Mutating an antibody Fv against a fungal NB-ARC and TPR domain protein

The target, possibly a single domain of this protein from leotiomyceta: MAEAEAMYRRALEGYEKAWGPEHTSTLNTINNLGSLYSSQGKMAEAEAMYRRALEGYEKAQDGRSGSHVSTGVGRL

The starting Fv: VH: QVQLQQSGAELVRPGTSVKMSCKAAGYTFTSYRMGWIKQRPGHGLEWIGDIYPGNGDTNYNEKFKVKATLTADTSSVTAYMQLSSLTSEDSAIYYCTRSRGYRAVYWGQGTLVTVSA VL: DIVMTQSPSSLAMSVGQKVTLSCKSSQSLLLFPNSPGGLAWYQQKPGQSPKMLVYFTFLRESGVPDRFIGSGSGTDFTLTISSVQAEDLADYFCQQTRERPLTFGAGTKLELK

Folding the sequences together gives this model.
Amino acid sequence: MAEAEAMYRRALEGYEKAWGPEHTSTLNTINNLGSLYSSQGKMAEAEAMYRRALEGYEKAQDGRSGSHVSTGVGRL
Amino acid sequence: QVQLQQSGAELVRPGTSVKMSCKAAGYTFTSYRMGWIKQRPGHGLEWIGDIYPGNGDTNYNEKFKVKATLTADTSSVTAYMQLSSLTSEDSAIYYCTRSRGYRAVYWGQGTLVTVSA
Amino acid sequence: DIVMTQSPSSLAMSVGQKVTLSCKSSQSLLLFPNSPGGLAWYQQKPGQSPKMLVYFTFLRESGVPDRFIGSGSGTDFTLTISSVQAEDLADYFCQQTRERPLTFGAGTKLELK
Repeated sequence: MAEAEAMYRRALEGYEKAWGPEHTSTLNTINNLGSLYSSQGKMAEAEAMYRRALEGYEKAQDGRSGSHVSTGVGRL
Repeated sequence: QVQLQQSGAELVRPGTSVKMSCKAAGYTFTSYRMGWIKQRPGHGLEWIGDIYPGNGDTNYNEKFKVKATLTADTSSVTAYMQLSSLTSEDSAIYYCTRSRGYRAVYWGQGTLVTVSA
Repeated sequence: DIVMTQSPSSLAMSVGQKVTLSCKSSQSLLLFPNSPGGLAWYQQKPGQSPKMLVYFTFLRESGVPDRFIGSGSGTDFTLTISSVQAEDLADYFCQQTRERPLTFGAGTKLELK
């Protein structure tokens, strides 16, 4: 569990630097952290991660026409 | 504060058209989609479509694609919906909504349309 | 189109009782692998516009009391009111927030005994 969290946080840092906070890979990693925290019963931390992931996804939805999200997050 | 003020009730005859308005305040109008939702007793809530006022891009539910026309006027900060070829099935309350993604966070007060022969 | 099915259609409860409302989707509402489903709950009191209570399955909108608890996964979702209050008399609708066309359940009417 601690090893999985450390791995997701390292991936998140790398994806944010490489592609920014709203890229598909970044948002998926944030969601995975949320799921990890939820499985640990850390509900406040899970909520924070899920809200952040959703906000990035929704920002893409607000600006686009039609549905073209194939991997869970639209093009950013 | 985000506010959506809709135009008043309409009593109209079958076969005519009606155009209703939704005036927005308290946010950047051009940055969020404005949605439109129909409510009839016994039929629940139906999504009609949405418009992105920043570029005029529209999405329509196929059920309403011929019935409804969505427009926006950025100078008056107002979205419009026109319903054509009215029938009794168009009698409903119509809401405008400002969404975040696909969820409707803010709702106008509704415009009652009554189609009466 | 994603069909949303709510049950029950109506429910009568006493103040203080626990209420569980069901909403099922005809397709998965996952936005990401292993995510919460894209599912929102709305409350509509008589004569008022709908008000969003919960989104992304379980996230409460600002100002919504803690007694409103969303849960579920994939295609099966619930809204639980842990201790019903008199002001909770309303219609409750679920909505999938996964894809266009946006679709709603038919609603559950909550009545107080």

The site is mostly helical. Target N28, N31, N32 and S35 form a polar patch, Y50, L54 and Y57 offer hydrophobic surface near the charged E47 and R51, and E58, Q61 and D62 lead into a loop at G63 and R64. At the start, VL covers the polar and hydrophobic patches, while VH meets the stretch from E58 onward. Residues are numbered sequentially along each chain. All structures and binding outcomes here are computer predictions, with no measurement behind them.

VH Y102->F, in CDR-H3, leaves predicted binding about the same. Both rings pack against target Q61, which suggests that the hydroxyl adds little. The parent sequence keeps its tyrosine.

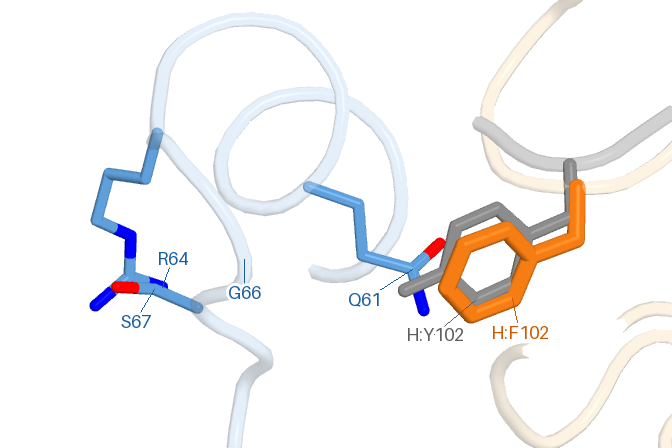
VH Y102->F near target Q61, R64, G66 and S67, with the old side chain gray, the new one orange and the target blue. Only one of the repeated predictions is pictured each time, with dashes for its possible hydrogen bonds; the text goes by what most predictions agree on, which may be fewer bonds.

VL L59->D in CDR-L2, together with VL T97->R in CDR-L3, is expected to hurt greatly. In the parent, L59 lies against target E47 and R51, and T97 grazes target Q61. The variant has no reliable pose. Aspartate may lose the leucine's packing and repel E47, or arginine may crowd Q61, but the effects cannot be separated. Neither is kept.

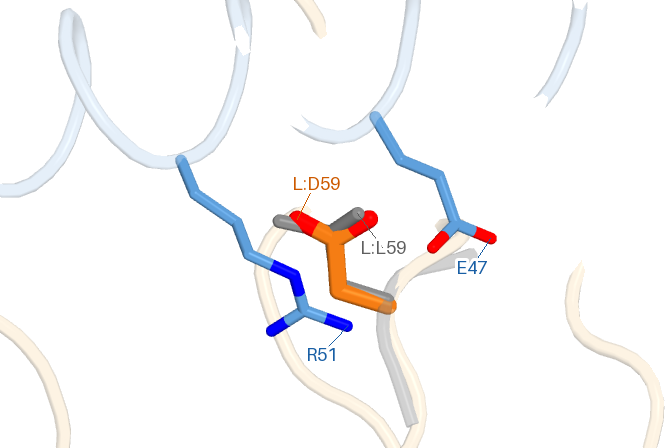
VL L59->D by target E47 and R51, with the variant laid onto the earlier pose.

The pair VL F58->L and VL E99->T is predicted to boost binding. The CDR-L2 leucine rests on target Y50 as the phenylalanine did, and neighboring VL L59 now reaches Y50 too. Position 99, in CDR-L3, has no lasting target contact with either side chain. A smaller residue at 58 may let the loop settle closer, but the gain could come from either mutation. Both enter the parent sequence.

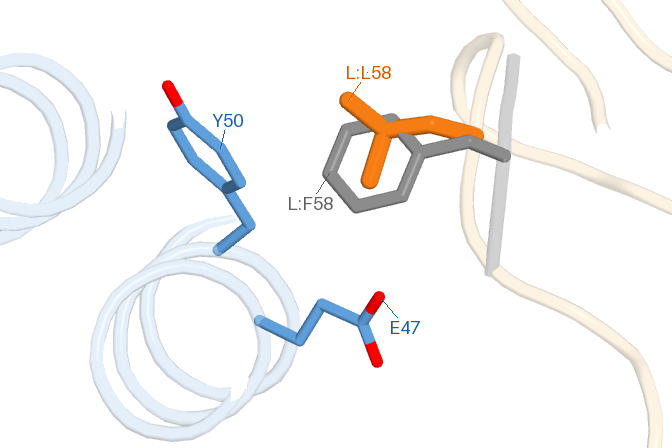
VL F58->L beside target E47 and Y50.

VH R33->S with VH G101->D is strongly disfavored by the calculation. R33, in CDR-H1, hydrogen-bonds to the backbone of target R64 in the parent, and G101, in CDR-H3, sits lightly against target E58, Q61 and D62. The model cannot place the variant with confidence. Serine probably falls short of the arginine's reach, and aspartate would bring negative charge to an acidic spot. Either could be responsible, and both are dropped.

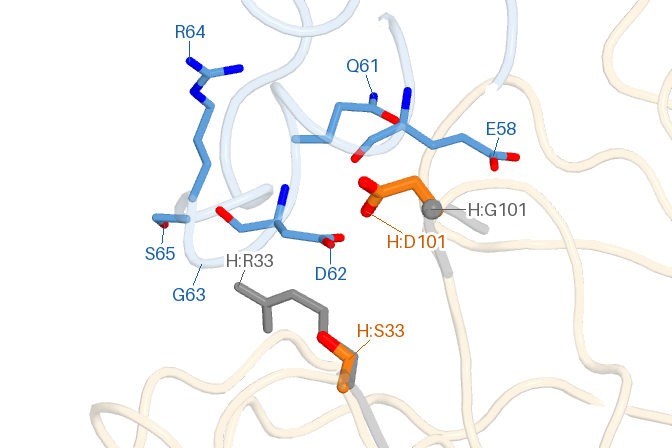
VH R33->S and G101->D near target E58, Q61, D62 and R64, with the variant laid onto the earlier pose.

VH Y102->F, now on the updated parent, again makes no real difference to predicted binding. Tyrosine only brushes target Q61 here, and phenylalanine brushes Q61 and V69. The hydroxyl still seems dispensable, but removing it brings no advantage, so tyrosine stays.

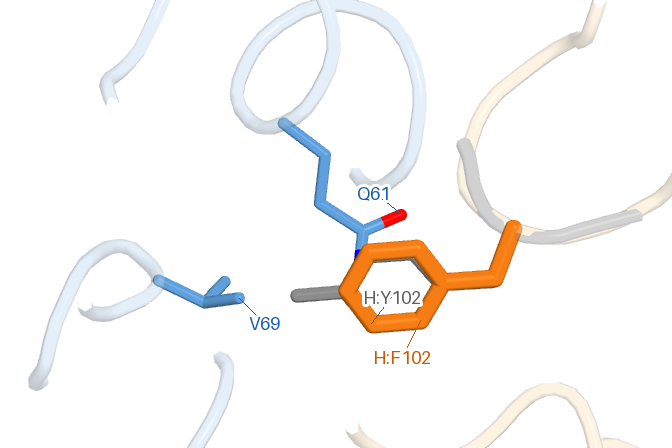
VH Y102->F with target Q61 and V69.

VL Y55->R is predicted to diminish binding sharply. This framework tyrosine hydrogen-bonds to target R51 and packs against target L54, and with arginine no dependable pose emerges. The likely reason is that it trades a ring suited to the leucine for a positive charge facing another arginine. The parent is unchanged.

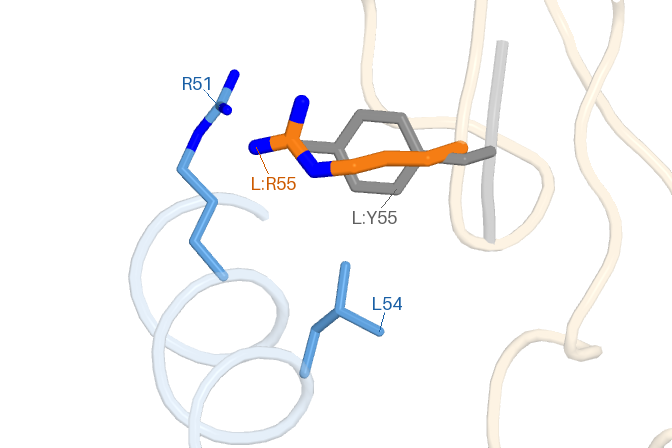
VL Y55->R next to target R51 and L54.

The calculation heavily disfavors VH G101->Y. The glycine lies close to target E58, Q61 and D62 while hardly touching them, and the tyrosine variant finds no convincing placement. There may be no room for a ring where CDR-H3 passes the helix. Glycine is retained.

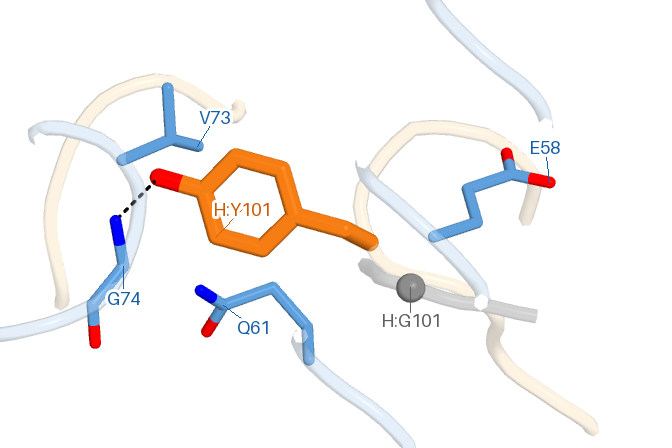
VH G101->Y with target E58, Q61, V73 and G74.

VH G101->K is expected to hurt badly as well. Lysine would seem to complement target E58 and D62, which flank the glycine, yet the pose is again unresolved. With acidic, aromatic and basic replacements all faring poorly, the first in a double mutant, space or backbone shape probably matters more here than charge. It is not kept.

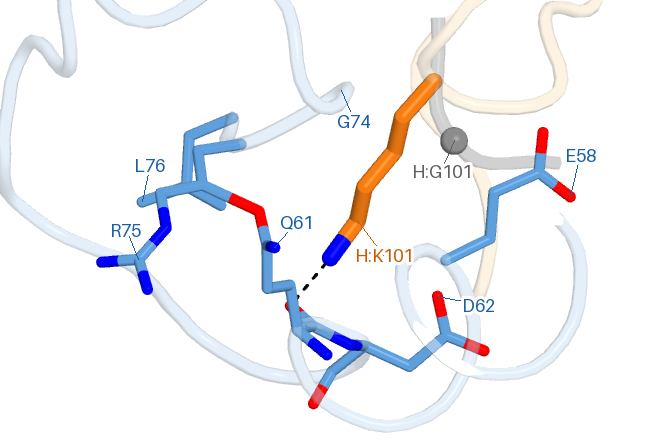
VH G101->K with target E58, Q61, D62 and R75.

VL F32->L, in CDR-L1, is predicted to diminish binding. Phenylalanine spreads across target L27, N31, A53 and Y57, whereas leucine reaches only N28 and Y57. VL P33 loses its backbone hydrogen bond to target N31. Farther away, VH N59 leaves target G66 and VH D57 gains a hydrogen bond to target S65. Leucine appears to give up much of the ring's packing for little in return, and the parent stands.

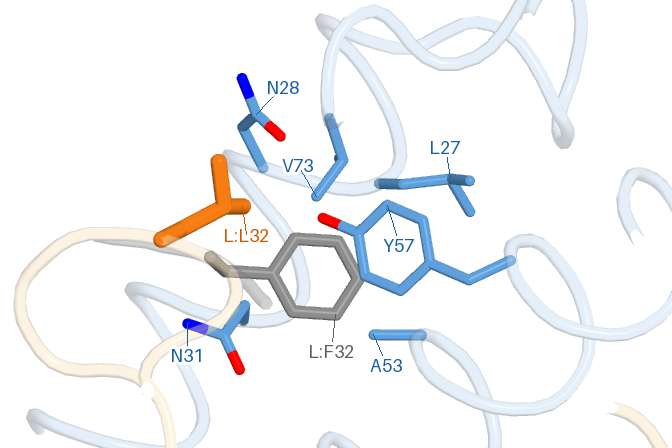
VL F32->L among target L27, N28, N31, A53 and Y57.

VL F32->G is favored by the calculation. Glycine keeps only faint contact with target N31 and Y57, but its neighbors rearrange. VL P33 packs on target N28, and VL N34 exchanges its backbone hydrogen bond to target S35 for a hydrogen bond to target N32. VH Y102 gains a backbone hydrogen bond to target Q61, while VL L59 leaves target Y50. Since leucine went the other way, smaller is not simply better. Glycine may let the loop take a shape that neither hydrophobic residue allows. This variant becomes the parent sequence.

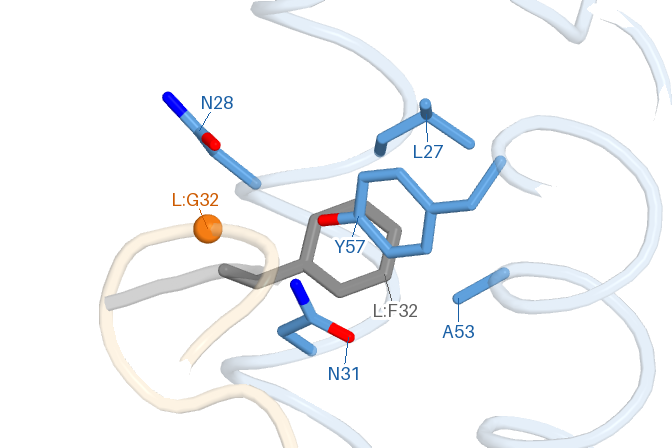
VL F32->G among target L27, N28, N31, A53 and Y57.

VL R100->G, in CDR-L3, is expected to hurt. The arginine skims target Q61, S65 and G66, and glycine makes no consistent contact. Such light contacts explain the loss only in part; the arginine may also support the loop or offset nearby acidic residues. It remains in place.

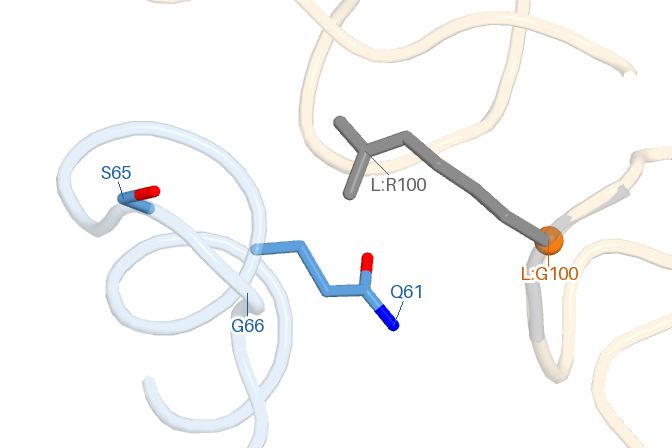
VL R100->G near target Q61, S65 and G66.

Combining VH D57->Y with VL F56->I brings a large drop in predicted binding. In CDR-H2, the aspartate only grazes target G66, while the tyrosine hydrogen-bonds to target R75. In CDR-L2, the phenylalanine covers target Y50, L54 and Y57, but isoleucine holds only L54. VH R33 and R103 gain packing on target D62 and E58, respectively. Lost aromatic coverage is a plausible cause, though neither mutation is tested alone. Both are discarded.

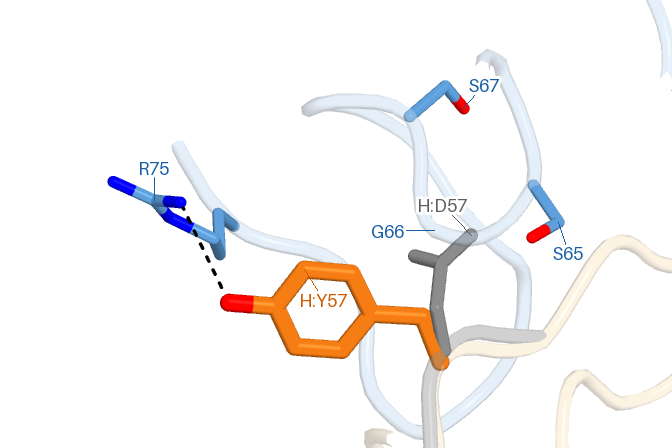
VH D57->Y near target S65, G66, S67 and R75, with the old binder laid onto the new pose.

VH S99->R, in CDR-H3, is expected to help. Neither serine nor arginine stays in touch with the target, so the contacts do not explain the gain. An effect on loop shape, or a longer-range attraction to target E58 and D62, is possible. The mutation joins the parent sequence.

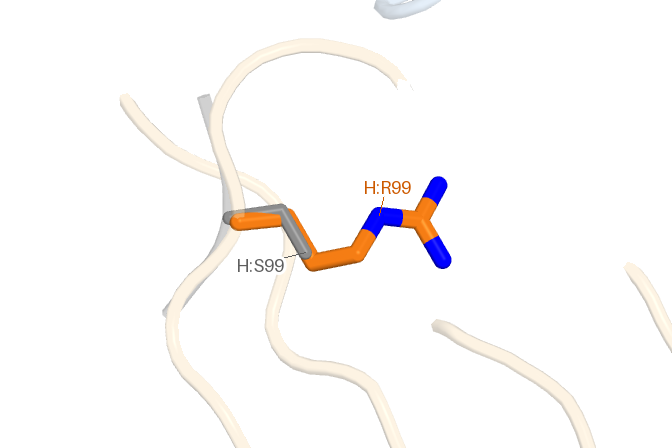
VH S99->R, with no target residue close enough to be drawn.

Predicted binding falls steeply with VL P36->Y, in CDR-L1. Both residues pack on target Y50, but VL F56 loses target Y57, while VH R103 gains packing on target E58. Proline may hold the loop in a useful shape, or the larger ring may disturb its neighbors. Proline stays.

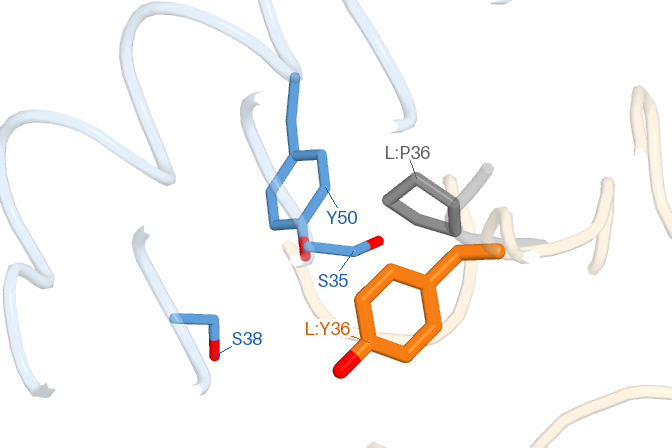
VL P36->Y with target S35, S38 and Y50.

On this parent, VH G101->Y is again strongly disfavored by the calculation. The glycine's backbone hydrogen bond to target D62 gives way to tyrosine packing on target E58, K59 and D62, and the pose shifts. New contacts appear: VH R100 forms a salt bridge with target E55, VL N34 a backbone hydrogen bond to target N31, and VL S35 packs on target Y57. However, hydrogen bonds are lost from VH R33 to target D62, VH Y102 to target Q61 and VL N34 to target N32. The ring seems to fit only by displacing the Fv, and it is not kept.

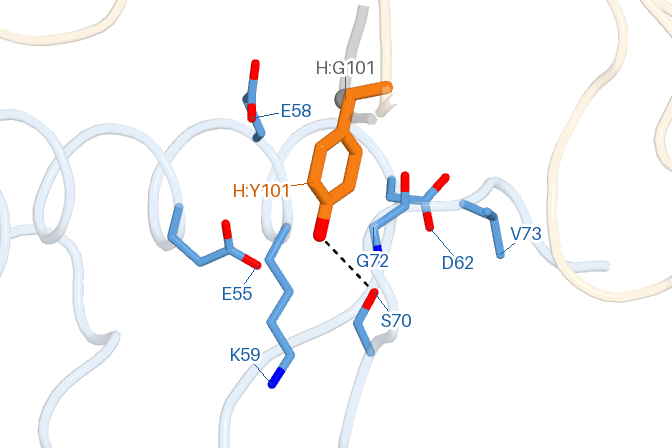
VH G101->Y with target E55, E58, K59 and D62.

The best design carries VH S99->R and VL F32->G, F58->L and E99->T. Its predicted binding is far better than that of the starting Fv, and its modelled interface is moderately confident.

Its sequence: VH: QVQLQQSGAELVRPGTSVKMSCKAAGYTFTSYRMGWIKQRPGHGLEWIGDIYPGNGDTNYNEKFKVKATLTADTSSVTAYMQLSSLTSEDSAIYYCTRRRGYRAVYWGQGTLVTVSA VL: DIVMTQSPSSLAMSVGQKVTLSCKSSQSLLLGPNSPGGLAWYQQKPGQSPKMLVYFTLLRESGVPDRFIGSGSGTDFTLTISSVQAEDLADYFCQQTRTRPLTFGAGTKLELK

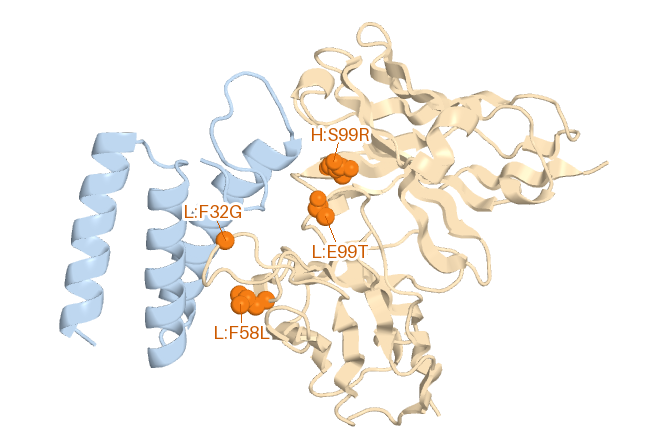
The whole final complex, with the target pale blue, the binder pale orange and the side chains that differ from the start as orange spheres.

The predictions favor a binder that covers target Y50, L54 and Y57 with aromatic and hydrophobic residues. VL Y55 and F56 supply the rings, with Y55 also hydrogen-bonding to target R51. VL L31 and P36 add packing, and VL L58 and L59 extend it to target E47. At the polar patch, the calculation prefers glycine at VL 32, with P33 on target N28 and N34 bonded to target N32.

Around target E58, Q61 and D62, the favored design offers arginines and a close backbone approach. VH R100 and R103 form salt bridges with E58, VH R33 bonds to the backbone of D62, and the backbones of VH G101, VH Y102 and VL T97 bond to D62 or Q61. VH Y52 packs on target R64. Either tyrosine or phenylalanine serves at VH 102 in the backgrounds tested, and arginine is preferred at VH 99 and VL 100 despite little or no contact.

The predictions argue against a side chain at VH 101, arginine at VL 55, leucine at VL 32 and tyrosine at VL 36. Replacing VH R33, VL F56 or VL L59 also looks risky, though that evidence comes only from paired mutations.